Substitutions in a nanobody modelled against an FCB group phosphoesterase

The binder covers a largely hydrophobic surface of a phosphoesterase from the FCB group, made up of several strands, their adjoining loops and one side of a helix. It is a nanobody of 121 residues, numbered sequentially rather than by an antibody scheme. All structures and outcomes here come from computational prediction and may differ from real binding.

Target sequence: MLIGVISDTHGLLDQKVEERFAGVDLILHGGDVGGRDILERLSGSAPVCAVRGNVDAGDRECSSLPESLLITVGGAHIYMTHIFTPCRDGIVGDDAHGARVVVFGHSHQQYLEDYDDVLYFNPASAGRKRFANPRSVGIMEVADGAVKARFLSLE

Starting nanobody sequence: QVQLVESGGGLVQAGGSLRLSCAASGFLIELVDVHWYRQAPGKEREWVAAIENIGDRTHYADSVKGRFTISRDNAKNTVYLQMNSLKPEDTAVYYCNVENEVLWNLPPDYWGQGTQVTVSS

In the starting model, the binder's CDR1 loop places Leu28, Glu30 and Leu31 against target Met1, Leu26, Ile71 and Val73. From CDR3, Val102 rests on the strands and Trp104 reaches the helix. Each mutant is compared with the baseline, the best design up to that point. Substituted residues always belong to the binder.

The first mutant combines Gly26 to Trp in CDR1 with Asn105 to Tyr in CDR3. Gly26 grazes target Pro47, and Asn105 lightly touches target Ser43 and Val48. In summary, the pair is a predicted setback. The model finds no reliable placement for the binder. Large rings may fit poorly at these edges of the interface, though either substitution could be responsible.

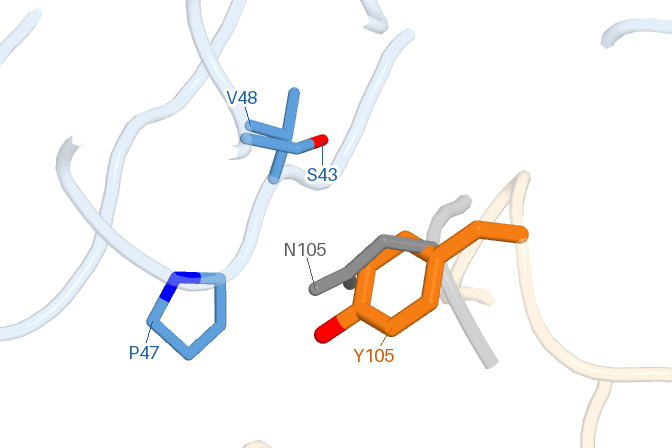
Asn105 to Tyr near target Ser43, Pro47 and Val48, with the old side chain gray, the new one orange and target residues blue. These views use one predicted model apiece and draw its polar contacts as dashes; the text goes by what most predictions agree on, which may be fewer bonds.

The next mutant pairs Gly26 to Asn, beside target Pro47, with Leu103 to Val in CDR3, where the leucine brushes target Leu26, Pro47, Val48 and Cys49. When these enter the baseline, predicted binding holds steady. Asn26 still grazes Pro47, and Val103 stays in light contact with Val48 and Cys49. Neither original residue seems to contribute much packing.

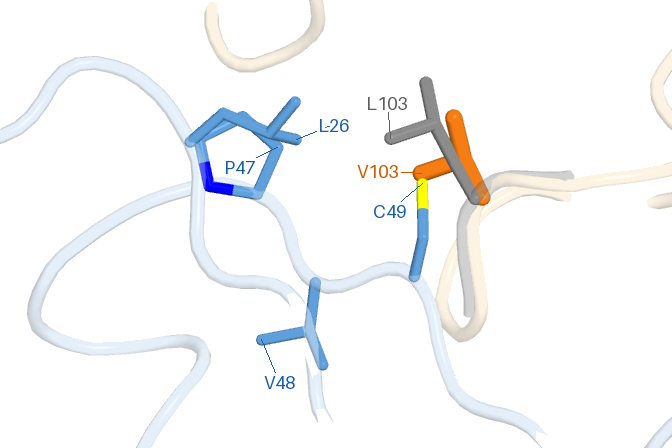
Leu103 to Val, with target Leu26, Pro47, Val48 and Cys49.

Leu28 to Arg is tested with Glu101 to Gln. Leu28 lies against target Met1, while Glu101, in CDR3, only skims target Leu69. Together they make the binder a weaker one in the prediction, and no dependable pose emerges. Putting a charge in place of a hydrophobic contact is a plausible cause, but the glutamine's effect is not separated.

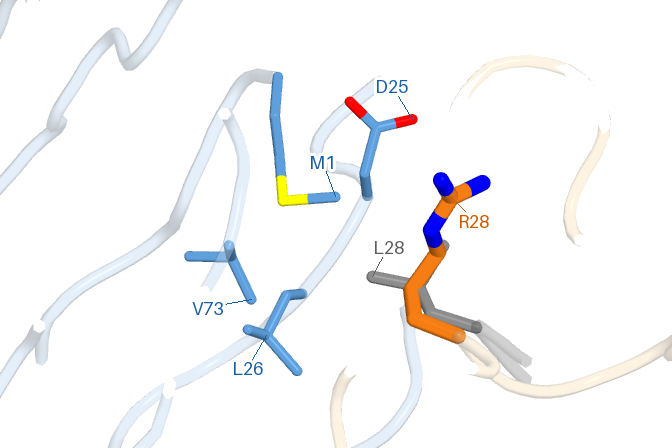
Leu28 to Arg, with target Met1, Asp25, Leu26 and Val73.

Glu30 to Met replaces a residue that leans on target Val73 and hydrogen bonds to the backbone of target Gly74. For this mutant, the computed affinity declines. The complex cannot be placed with confidence. Methionine cannot reproduce the carboxylate's hydrogen bond, which may matter in this baseline.

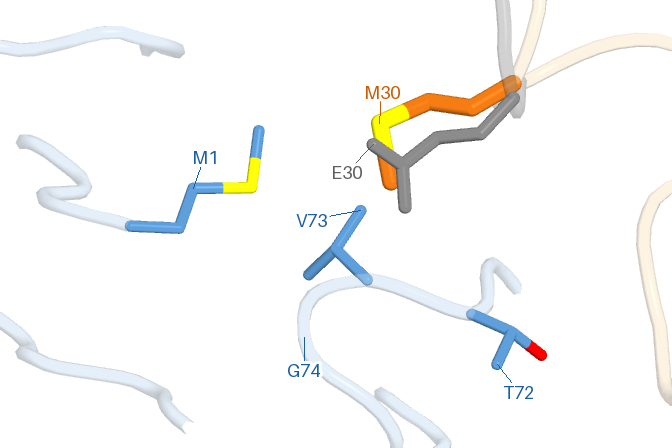
Glu30 to Met, with target Met1, Thr72, Val73 and Gly74.

Leu103 to Met accompanies Trp104 to Tyr. Leu103 makes loose contacts around target Cys49, whereas Trp104 nestles against target Arg36, Leu39, Glu40 and Val48 and forms a backbone hydrogen bond with Val48. Under these substitutions, the modelled interaction is essentially unaffected. Tyr104 keeps those contacts and adds a hydrogen bond to Arg36, and Met103 remains loosely engaged. A different aromatic ring can apparently cover the same helical patch.

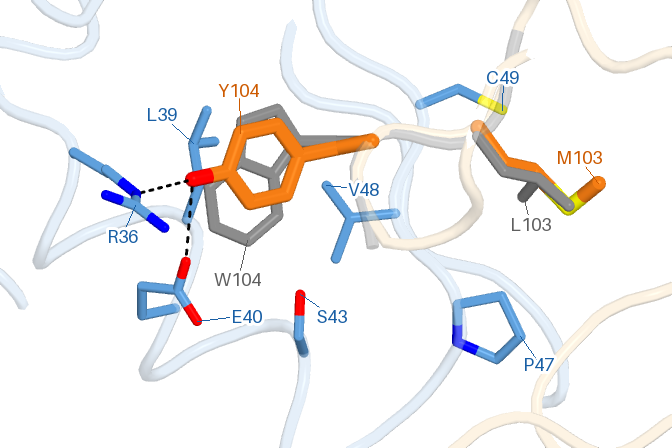
Trp104 to Tyr and Leu103 to Met, with target Arg36, Leu39, Glu40, Ser43, Pro47, Val48 and Cys49.

Glu101 to Lys reverses a charge at the margin of target Leu69, and Leu103 to Ile reshapes the side chain that brushes target Leu26 and Pro47 through Cys49. The prediction reads as a probable gain in affinity, and both substitutions enter the baseline. Lys101 still skims Leu69 and Ile103 only grazes Pro47 through Cys49, so the contacts do not explain the gain. A positive charge may suit this acidic target, but neither substitution is tested alone.

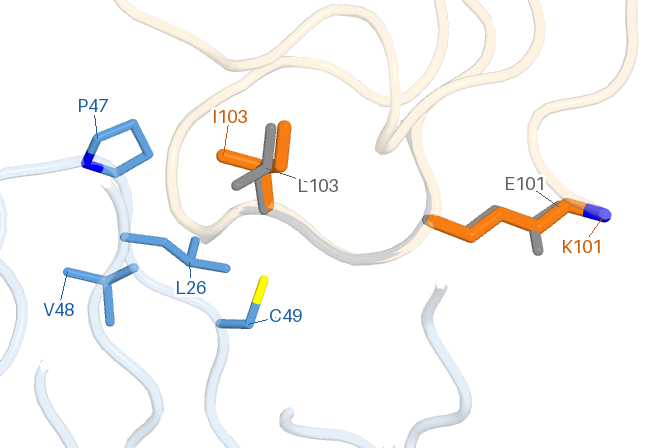
Leu103 to Ile and Glu101 to Lys, with target Leu26, Pro47, Val48 and Cys49.

Leu31 to Ile is combined with Ile103 to Val. Leu31 now sits against target Leu26, Ile71 and Val73, and Ile103 lies lightly along target Pro47 through Cys49. The predicted result is a neutral change. Ile31 packs only against Val73, while Val103 keeps the same light contacts. Elsewhere, binder Asn53 gains a hydrogen bond to the backbone of target Thr72, and Trp104 loses its packing against target Arg36. These shifts may offset one another.

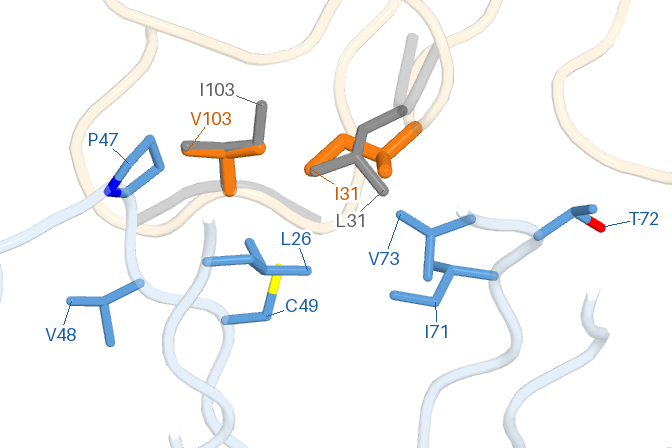
Leu31 to Ile and Ile103 to Val, with target Leu26, Pro47, Val48, Cys49, Ile71, Thr72 and Val73.

Ile103 to Val is then made alone, trimming a methyl group from the side chain that skims target Pro47, Val48 and Cys49. With this substitution in the baseline, expected binding stays about level. Valine touches the same residues just as faintly, suggesting that the methyl group adds little.

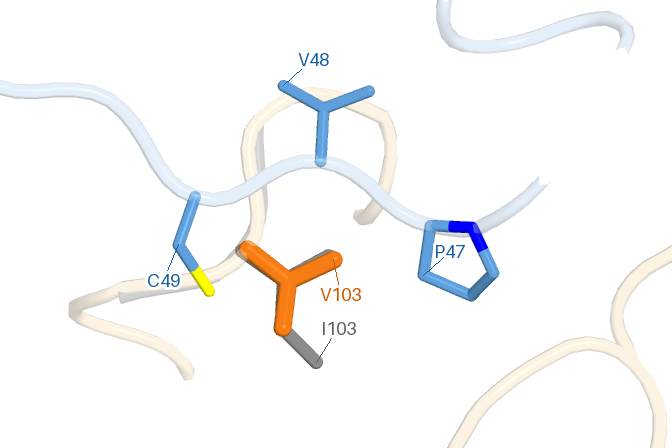
Ile103 to Val, with target Pro47, Val48 and Cys49.

Glu30 to Met returns, now alongside Lys101 and Ile103, with the glutamate still against target Val73 and bonded to the Gly74 backbone. It makes the nanobody bind worse in the model. Again there is no trustworthy pose, consistent with this arrangement relying on the hydrogen bond.

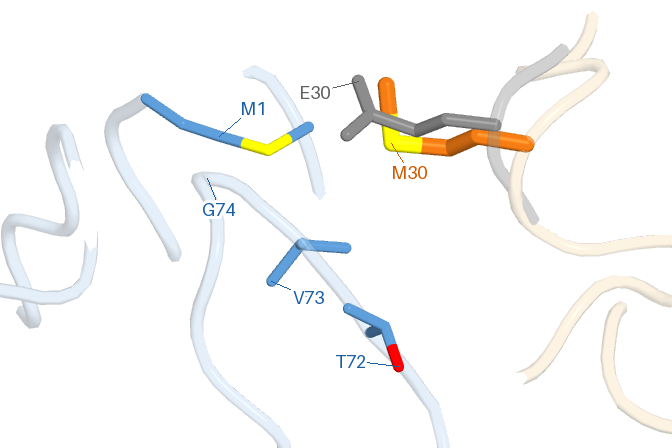
Glu30 to Met in the Lys101 and Ile103 background, with target Met1, Thr72, Val73 and Gly74.

Leu28 to Thr puts a shorter, more polar residue where leucine meets target Met1. For this mutant, predicted affinity falls, and the binder's position becomes uncertain. Taken with the mutant containing Arg28, this suggests that the site needs a sizeable hydrophobic side chain.

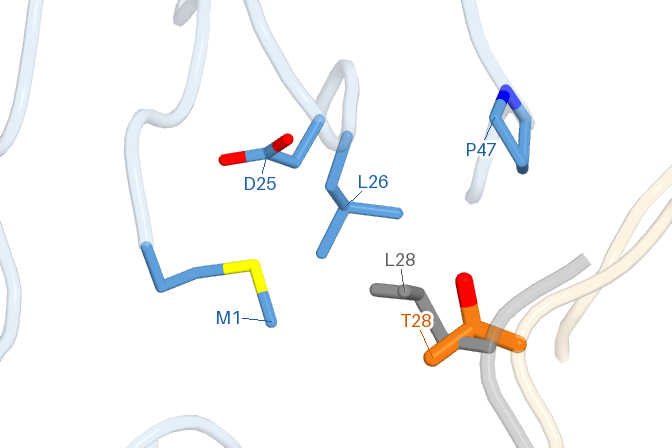
Leu28 to Thr, with target Met1, Asp25, Leu26 and Pro47.

Ile103 to Phe introduces a ring at the loose contact with target Pro47, Val48 and Cys49. Under this substitution, the modelled interaction is favoured, and Phe103 joins the baseline. The ring packs against Pro47 and Cys49, probably covering surface that the aliphatic residues only brush. The interface also adjusts: Trp104 gains a hydrogen bond to target Ser43 but loses its backbone bond with Val48, and Glu30 gives up both its packing against Val73 and its bond to Gly74.

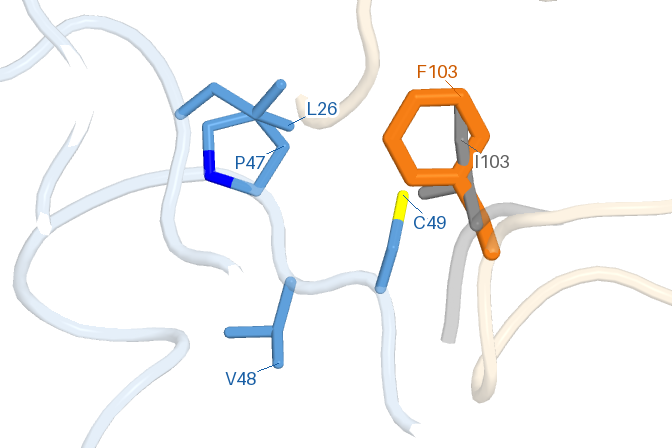
Ile103 to Phe, with target Leu26, Pro47, Val48 and Cys49.

Val102 to Asp alters the residue seated among target Cys49, Leu69 and Ile71. The prediction points to a large loss in affinity. No credible complex is obtained. Aspartate is close to valine in size, so the likely problem is burying a charge against nonpolar side chains.

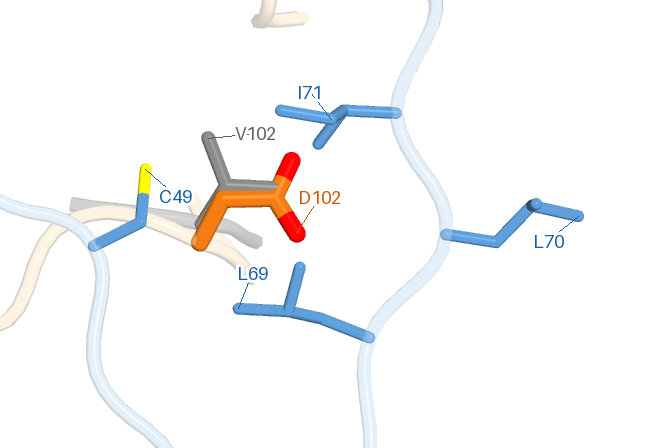
Val102 to Asp, with target Cys49, Leu69, Leu70 and Ile71.

Glu30 to Met is next paired with Glu99 to Lys in CDR3. Glu30 now only brushes target Met1, Thr72, Val73 and Gly74, and Glu99 has no persistent target contact. Overall, the pair is a large predicted improvement and is carried into the baseline. Met30 settles against Met1 and Val73, Trp104 regains its backbone bond with Val48, and Lys99 makes no lasting contact. With the Gly74 bond already gone, methionine may now add packing at little cost. Both substitutions also make the binder less negative, which could suit the acidic target. Their contributions cannot be separated.

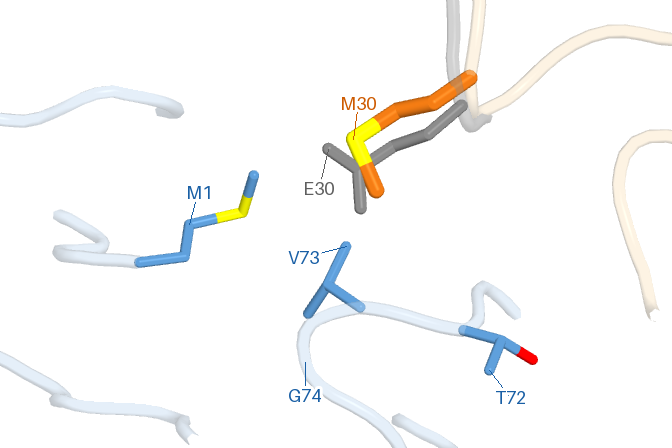
Glu30 to Met in the Phe103 background, with target Met1, Thr72, Val73 and Gly74.

Lys101 to Pro replaces a side chain that glances off target Pro66 and Leu69. When it is introduced into the baseline, computed binding declines. Pro101 has no consistent target contact, and although Phe103 gains packing against target Leu26, Met30 loses its hold on Val73. Proline may constrain the CDR3 backbone unfavourably, and the lost charge could also matter.

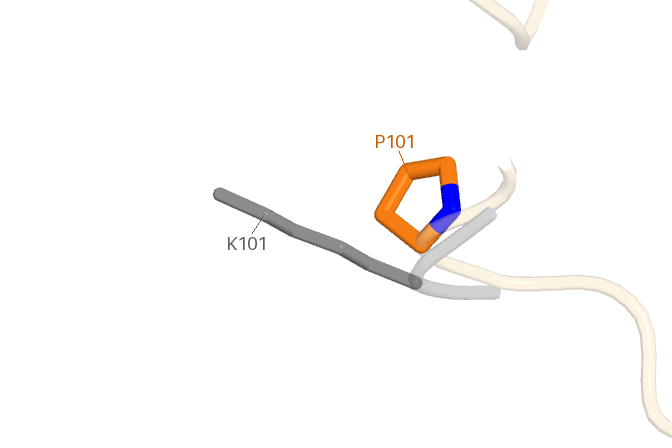
Lys101 to Pro, with no target residue near enough to be drawn.

Phe103 to Ser is combined with Trp104 to Asn. Phe103 covers target Pro47 and Cys49, while Trp104 lies against target Arg36, Leu39, Glu40 and Val48 and hydrogen bonds to Ser43 and the Val48 backbone. The pair makes the nanobody bind far worse in the prediction, leaving no convincing pose. Small polar residues presumably cannot replace the surface buried by the rings, though the share of each is unknown.

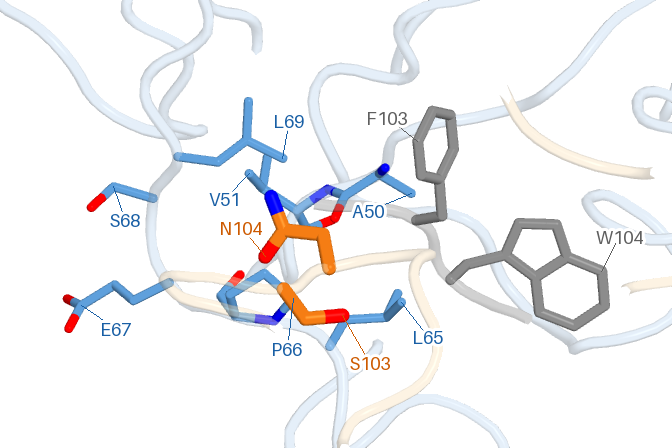
Trp104 to Asn and Phe103 to Ser, with the mutant laid onto the baseline pose and target Ala50, Val51 and Leu65 through Leu69 drawn.

The best design overall carries Glu30 to Met, Glu99 to Lys, Glu101 to Lys and Leu103 to Phe. It is predicted to bind far better than the starting nanobody, with moderate confidence in the modelled interface.

Final nanobody sequence: QVQLVESGGGLVQAGGSLRLSCAASGFLIMLVDVHWYRQAPGKEREWVAAIENIGDRTHYADSVKGRFTISRDNAKNTVYLQMNSLKPEDTAVYYCNVKNKVFWNLPPDYWGQGTQVTVSS

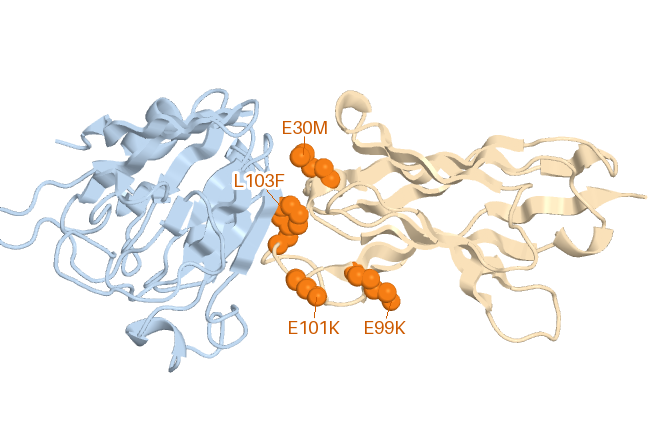
The final complex, with the target pale blue, the binder pale orange and side chains that differ from the start as orange spheres.

Against this target, the predictions favour hydrophobic contacts from both CDR1 and CDR3. Binder position 102 suits a nonpolar residue such as valine against target Cys49, Leu69 and Ile71. Position 103 does best with phenylalanine over target Pro47 and Cys49. Position 104 suits an aromatic residue, tryptophan or apparently tyrosine, against target Arg36, Leu39 and Glu40, with its backbone paired to Val48.

In CDR1, the models favour leucine at 28, which ends up against target Leu26 and Pro47, and accept leucine or isoleucine at 31 beside target Val73. Position 30 depends on context: glutamate is preferred while it bonds to target Gly74, and methionine is favoured only in the design that also has Phe103 and Lys99. Lysines at 99 and 101 accompany predicted gains, though neither is shown to cause them. The predictions argue against aspartate at 102, polar residues at 28, proline at 101, small polar residues at both 103 and 104, and bulky rings at both 26 and 105.